The target is a GIY-YIG domain-containing protein from Alphaproteobacteria.

Target sequence: MRTFEPTVYVLASHYRGRLYTGVTSDLMARIYQHRDETMQGYTSRRDIKRLVWFETHDDIEVAIAREKTIKRWPRQWKFNVIEEANPDWLDLAEPLGFPPLK

Starting nanobody, numbered sequentially along the chain: EVQLLESGGGEVQPGGSLRLSCAASGFTISDYPMSWYRQAPGKQREWVSTILRSGLTMYAESVKGRFTISRDNAKNTLYLQMSSLRAEDTAVYYCATALIGPPGHVGSLTVYWGQGTLVTVKP

The two are predicted to dock like this:
Amino acid sequence: MRTFEPTVYVLASHYRGRLYTGVTSDLMARIYQHRDETMQGYTSRRDIKRLVWFETHDDIEVAIAREKTIKRWPRQWKFNVIEEANPDWLDLAEPLGFPPLK
Amino acid sequence: EVQLLESGGGEVQPGGSLRLSCAASGFTISDYPMSWYRQAPGKQREWVSTILRSGLTMYAESVKGRFTISRDNAKNTLYLQMSSLRAEDTAVYYCATALIGPPGHVGSLTVYWGQGTLVTVKP
């Protein structure tokens, strides 16, 4: 039995901005990786860091298939699922213990 | 049942040191991110530090170089070593963790807080 929860997640640059869809067995470590360049003073123009949506799964292979499906969705479908759960596009990483994005 | 119990607070002179402890039960501390927050009188709770499952650490700018977060997995205990304390560090300190909700649910998480331990840095 795995101790990690397979998770499909979506990052955004801002409200209805650029989106990134990913899958991981460790959501927190993956969010840290996406933000690490900024926290080290790196001046990257990668601004797709806000965690706006995630979905947990029992099985990593199911999560991978789900991630591939979501990646191919039209932008509006992604907006719809994000806004159903997170209408204000809040950074869900803050309650998970990450510092506020600047 | 998830429980977090902070201890180690007290009064200290400016420039002094304290080590806070957070004893955790109901989950394995090394499997989840663990954080410290603080709340000074009349202010909103602010983030201080987080240690990730991997052992990577993050700090608020106001405490970098002075505070160190760590954990002892055998004791299931989180620590915050505070040094070079200043009057503005006076606050109730809380440990916290977030547990992700059941599989198949979107964005479900529960945040658990301890009761807090008071740190007072005397003038």

All structures and binding effects here are computed predictions, not measurements.

Problem: Does G101R, in the binder's CDR3 loop, improve predicted binding, or is it a liability?

Solution: Neither; it's neutral. The starting design cannot be placed reliably on the target, and trading glycine for a long, positively charged arginine doesn't change that. Gly101 stays.

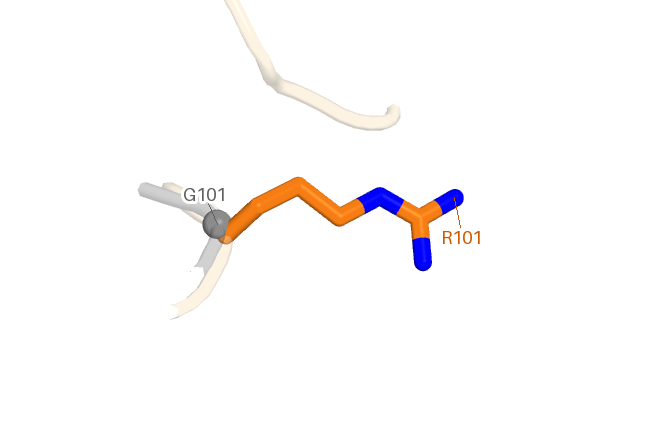
G101R, with the old side chain gray and the new one orange; target residues, blue in close-ups, are too distant to appear here. In every panel, a dashed line is a polar contact in that particular model; the text follows the consensus of the predictions, so the two can differ.

Problem: Does I100N+G104A, also in CDR3, strengthen binding to the target?

Solution: No, predicted binding gets weaker. The pair makes a hydrophobic side chain polar and removes a flexible glycine. Neither version has a dependable pose, so contacts cannot explain the decline.

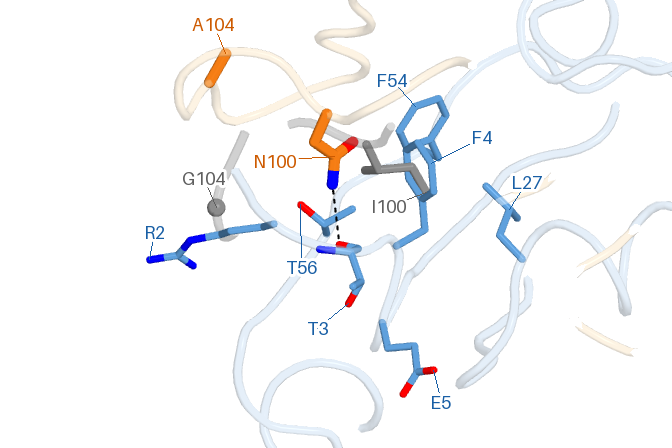
I100N+G104A, with target residues including Thr3, Phe4, Phe54 and Thr56.

Problem: Is the nanobody a worse binder after L56F+G107L?

Solution: Yes, it is predicted to bind worse. Both substitutions add bulk, one in CDR2 and one in CDR3. Crowding is possible, but the placement is too uncertain to tell. The starting sequence remains the best design so far.

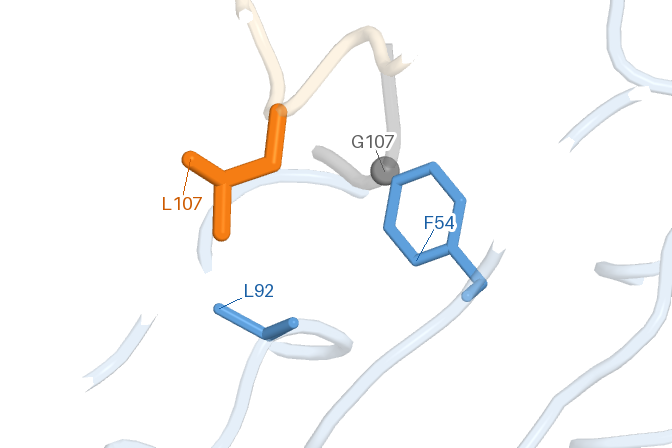
G107L near target Phe54 and Leu92, with the old binder laid onto the new pose.

Problem: Suppose the budget only covers variants that improve binding. Does L56I qualify?

Solution: It qualifies; predicted binding goes up. The nanobody now takes a well-defined position, with its Ile56 resting against Tyr32 on a target helix. Isoleucine is the same size as leucine but branches closer to the backbone, which may present a firmer surface to the aromatic ring. L56I is carried forward.

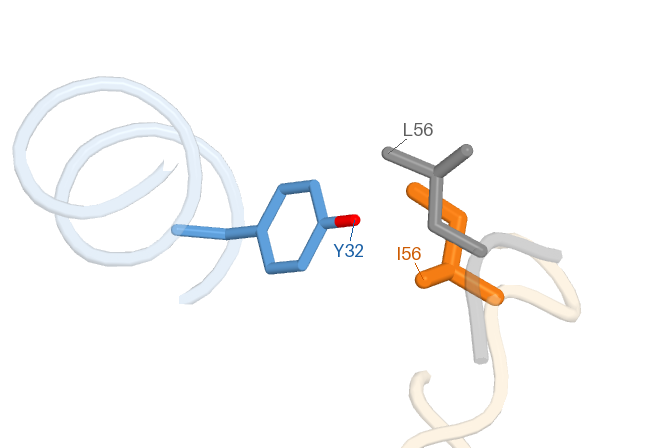
L56I beside target Tyr32.

Problem: Is Y32V+S35T, in CDR1, an improvement or a liability?

Solution: Neither; the predicted effect is neutral. The binder's own Tyr32 lies against target Met1 and Thr3, whereas valine only grazes Thr3. Binder position 35 hardly reaches target Gly97 as either serine or threonine. The ring's packing on the target's N-terminus therefore looks dispensable. The pair is not kept.

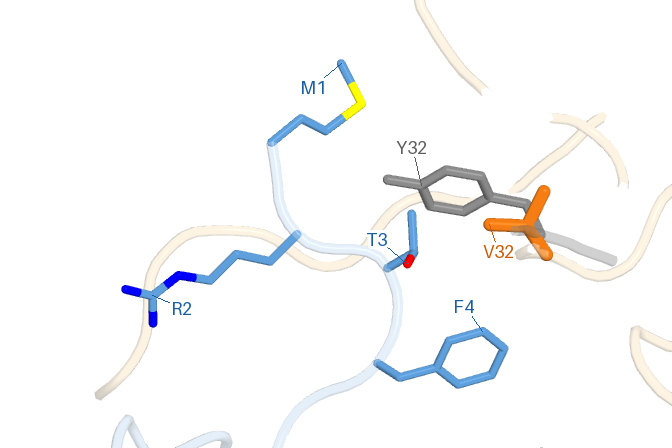
Y32V with target Met1, Arg2, Thr3 and Phe4.

Problem: Does V111W give the nanobody a stronger hold on the target?

Solution: No, modelled binding gets much weaker. Val111 in CDR3 sits against Pro95 in a target helix, and with tryptophan there the complex has no reliable arrangement. The likely reading is that this spot lacks room for such a large ring.

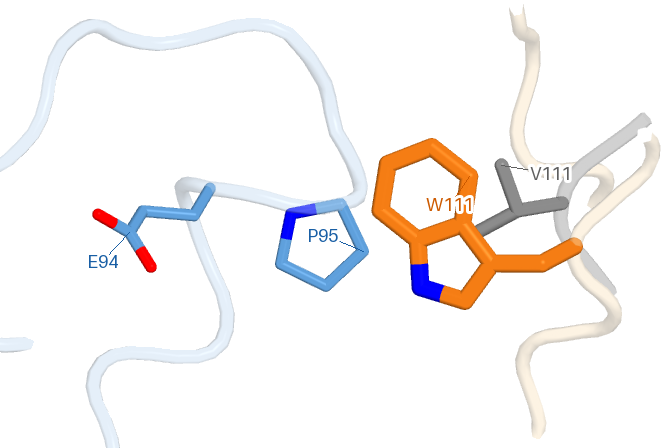
V111W next to target Glu94 and Pro95.

Problem: Does T50A+R53G, in CDR2, leave a worse binder than the best design so far?

Solution: No, it is expected to bind about the same. Binder Ala50 still meets target Gly97 but lacks threonine's hydrogen bond to that backbone. Removing Arg53 gives up a salt bridge to target Asp26 and packing on Phe4.

Other contacts shift too: binder Leu52 moves from target Tyr32 to Met28, binder Trp47 picks up target Phe98, and CDR3 loses contacts with target Glu55 and Thr56. Gains may offset losses, or the polar contacts may be worth little. Neither substitution is kept.

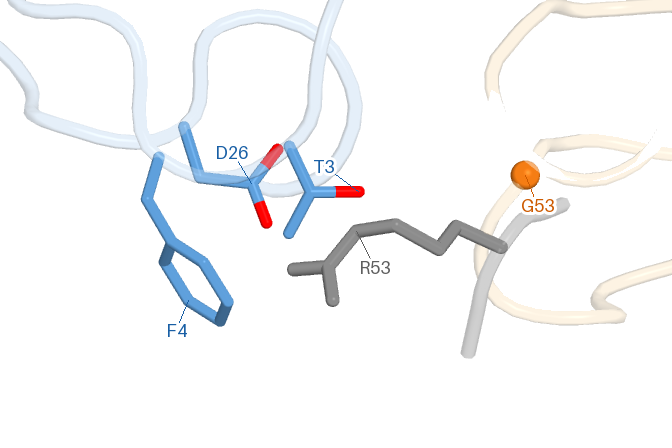
R53G with target Thr3, Phe4 and Asp26.

Problem: If only tighter binders earn a place, does R53P+S108V make the cut?

Solution: It does; predicted binding rises sharply. Binder Pro53 exchanges arginine's contacts with target Phe4 and Asp26 for packing on Thr3 and Met28. Binder position 108 only brushes target Phe54, before and after.

Binder Leu52 again switches from target Tyr32 to Met28, Trp47 gains a hydrogen bond to the target's Gly97 backbone, and Ile100 reaches target Met1. Meanwhile, binder Met58 leaves target Pro99, and Pro102 loses its hydrogen bond to target Thr56. Proline plausibly stiffens CDR2 against a hydrophobic patch, though this trial cannot divide the credit. Both substitutions are carried forward.

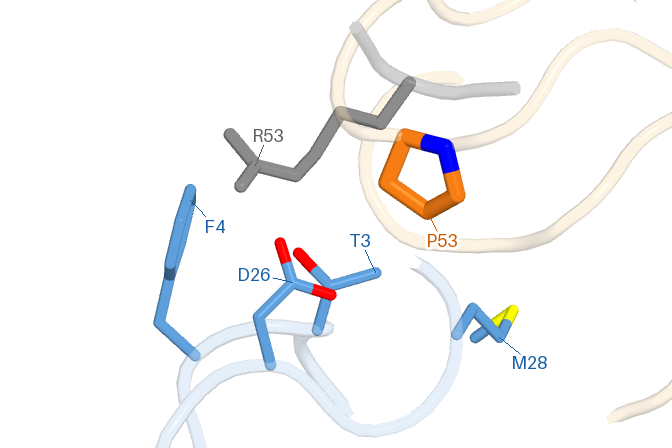
R53P with target Thr3, Phe4, Asp26 and Met28.

Problem: Does V111S help binding or hurt it?

Solution: Neither, according to the prediction. Serine makes only glancing contact with target Pro95, but binder Ala98 now packs there, perhaps compensating. Binder Ile100 and Pro103 also let go of target Met1 and His57, respectively. Position 111 seems to tolerate a small side chain much better than a very large one. Val111 stays.

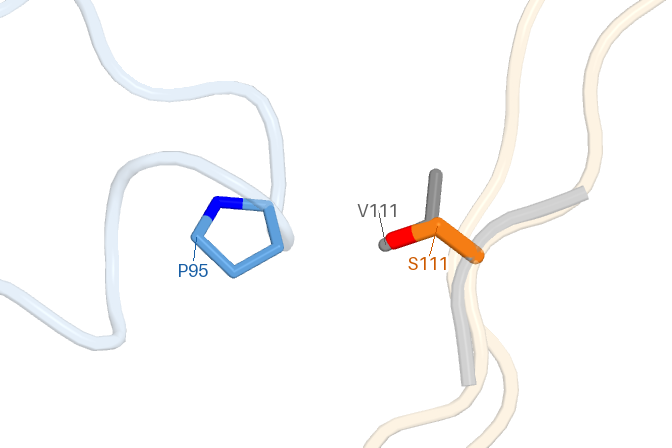
V111S beside target Pro95.

Problem: Does D31N+P33R, in CDR1, strengthen binding?

Solution: No, computed binding gets far weaker, and the pose becomes uncertain. Beforehand, binder Asp31 only skims target Met1 and Thr3, while Pro33 nestles against target Met28 and Leu96. Putting a long, charged arginine into that hydrophobic contact is the likelier cause, although the substitutions are not tested separately.

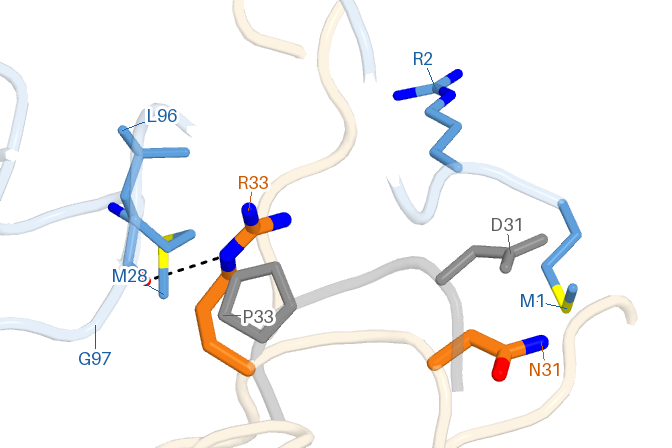
D31N+P33R with target Met1, Arg2, Met28, Leu96 and Gly97.

Problem: Is the nanobody a worse binder after P53G than the best design so far?

Solution: Yes, it is predicted to bind far worse. Glycine loses proline's packing on target Met28 and scarcely meets Thr3. Farther away, binder Ile100 comes off target Met1, and binder Leu109 off target Leu92.

This single substitution shows that proline itself matters. Glycine looks comparable to arginine in the earlier paired trial, which suggests that neither supplies proline's rigidity and compact nonpolar surface.

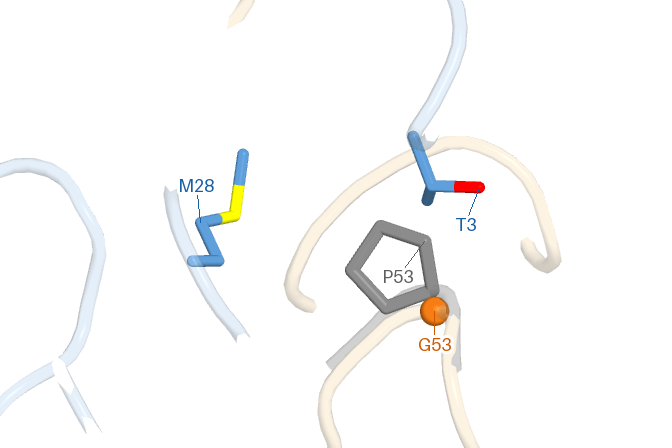
P53G with target Thr3 and Met28.

Problem: On a budget reserved for better binders, does P33L+I56A qualify?

Solution: It doesn't; predicted binding falls steeply. Binder Leu33 keeps target Met28 but lies on Gly97 and Phe98 instead of Leu96. Binder Ala56 still meets target Tyr32, with less side chain to offer.

Hydrogen bonds to the target backbone rearrange: binder Ser35 and Tyr37 gain them, while binder Tyr32 and Trp47 lose theirs. Binder Leu52 also slips from target Met28 back to Tyr32. The interface may be seated less well, and either substitution could be responsible.

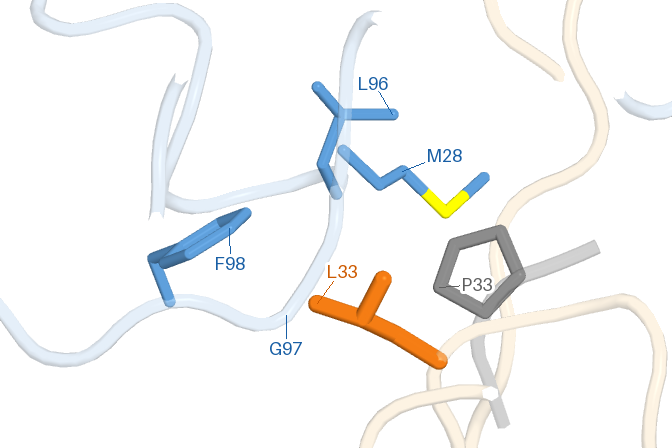
P33L with target Met28, Leu96, Gly97 and Phe98.

Problem: Does S35R improve binding, or is it a liability?

Solution: It's a large predicted liability. Binder Ser35 hardly contacts target Gly97, whereas arginine hydrogen-bonds to the backbone of target Glu94 and Pro95 and presses against Pro95 and Gly97.

The cost appears elsewhere. Binder Trp47 loses its hydrogen bond to target Gly97, and binder Leu52 and Ala98 lose their packing on target Phe98 and Leu96, respectively. Arginine probably wedges the surfaces apart, making its own contacts at its neighbours' expense.

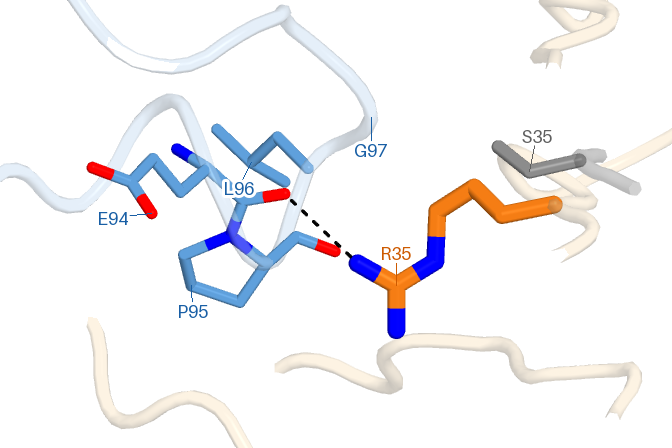
S35R with target Glu94, Pro95, Leu96 and Gly97.

Problem: Does I56V+A98E tighten the nanobody's grip?

Solution: No, it is modelled as binding much more weakly, with no trustworthy pose. Valine trims the binder side chain that rests on target Tyr32, and glutamate replaces the small Ala98 facing target Leu96. Burying a negative charge against leucine would be costly, but the pairing leaves the blame unresolved.

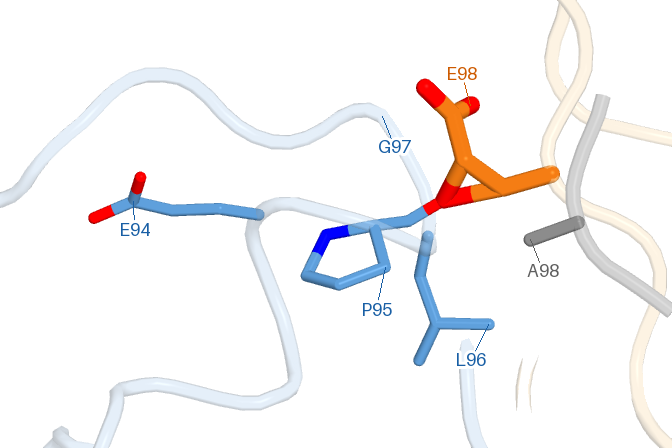
A98E with target Glu94, Pro95, Leu96 and Gly97.

Problem: Is the binder worse off after I56L+V108W?

Solution: Yes, it is expected to bind worse. Binder Leu56 still lies against target Tyr32, and Trp108, despite its size, only grazes target Phe54. Binder Val106 gains target Glu55 as Leu109 loses target Leu92. These shifts explain little, though the result agrees with the earlier preference for isoleucine at position 56.

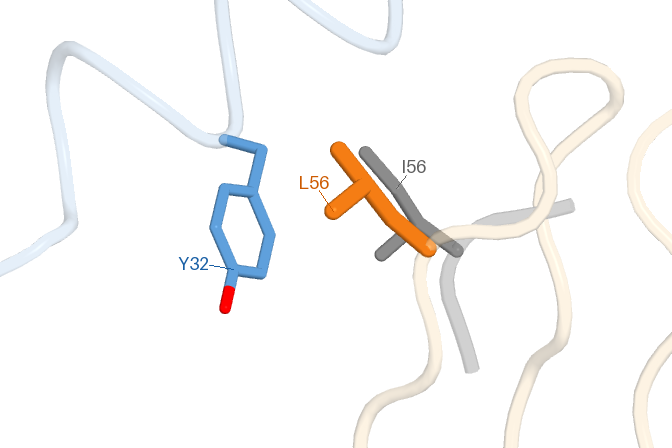
I56L beside target Tyr32.

Problem: Only variants that improve binding fit the budget. Does Y32N+L109I qualify?

Solution: It qualifies; predicted binding goes up. Binder Asn32 has no lasting target contact, giving up tyrosine's packing and hydrogen bond at target Met1. Binder Ile109 covers the same target residues as leucine: Phe54, Leu92, Pro95 and Leu96.

Binder Ile56 gains target Ala29, and Pro102 recovers its backbone hydrogen bond to target Thr56, while Pro53 and Ile100 release target Thr3 and Met1. The nanobody may be settling away from the N-terminus and onto the helices and strand, but neither substitution can be credited alone. Both are kept.

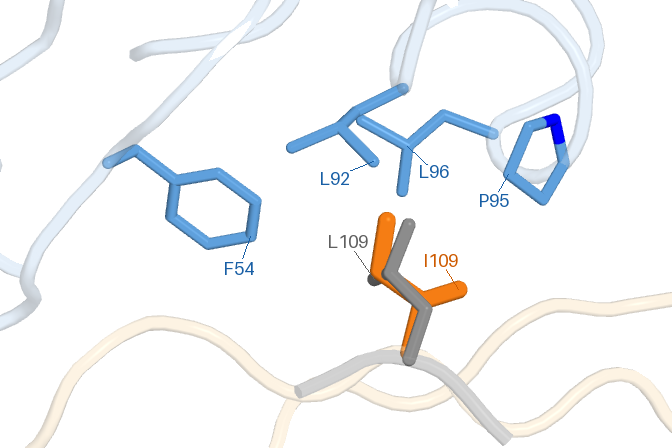
L109I with target Phe54, Leu92, Pro95 and Leu96.

The best design overall is Y32N+R53P+L56I+S108V+L109I. It has a confidently modelled interface and is predicted to bind far better than the start.

Final sequence: EVQLLESGGGEVQPGGSLRLSCAASGFTISDNPMSWYRQAPGKQREWVSTILPSGITMYAESVKGRFTISRDNAKNTLYLQMSSLRAEDTAVYYCATALIGPPGHVGVITVYWGQGTLVTVKP

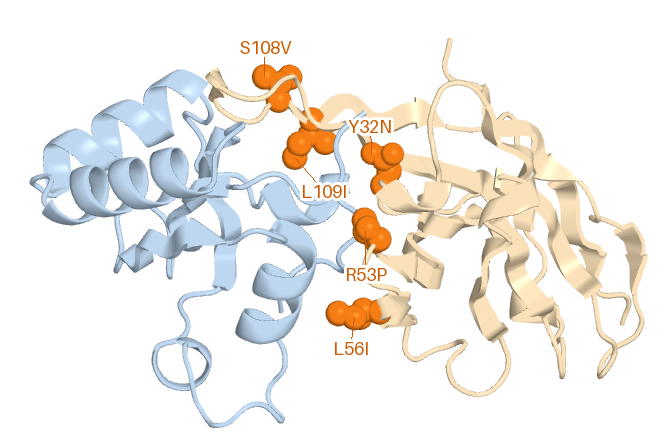
The final complex, with the target pale blue, the binder pale orange and the side chains that differ from the start as orange spheres.

So what does this target want? The predictions favor compact, nonpolar side chains on its hydrophobic surfaces. Binder Pro33, Leu52 and Pro53 gather around target Met28, while binder Ile56 and Met58 cover target Tyr32. Pro53 and Ile56 have the clearest support, each from a single substitution. In CDR3, Ala98, Ile100, Ile109 and Val111 share the patch formed by target Phe54, Leu92, Pro95 and Leu96.

The favored design also relies on backbone hydrogen bonds. The main chain of binder Gly104, His105 and Gly107 pairs with the target strand at Thr56 and Phe54, and binder Trp47 and Thr50 bond to the backbone of target Gly97. By contrast, packing on target Met1 and a salt bridge to Asp26 appear optional.

The predictions argue against glycine in place of binder Pro53, arginine at 35 and tryptophan at 111. Paired trials also caution against replacing Pro33, shrinking Ile56 or putting a charge at 98. They favor keeping positions 35 and 98 small, so that the surrounding residues can sit close against the target.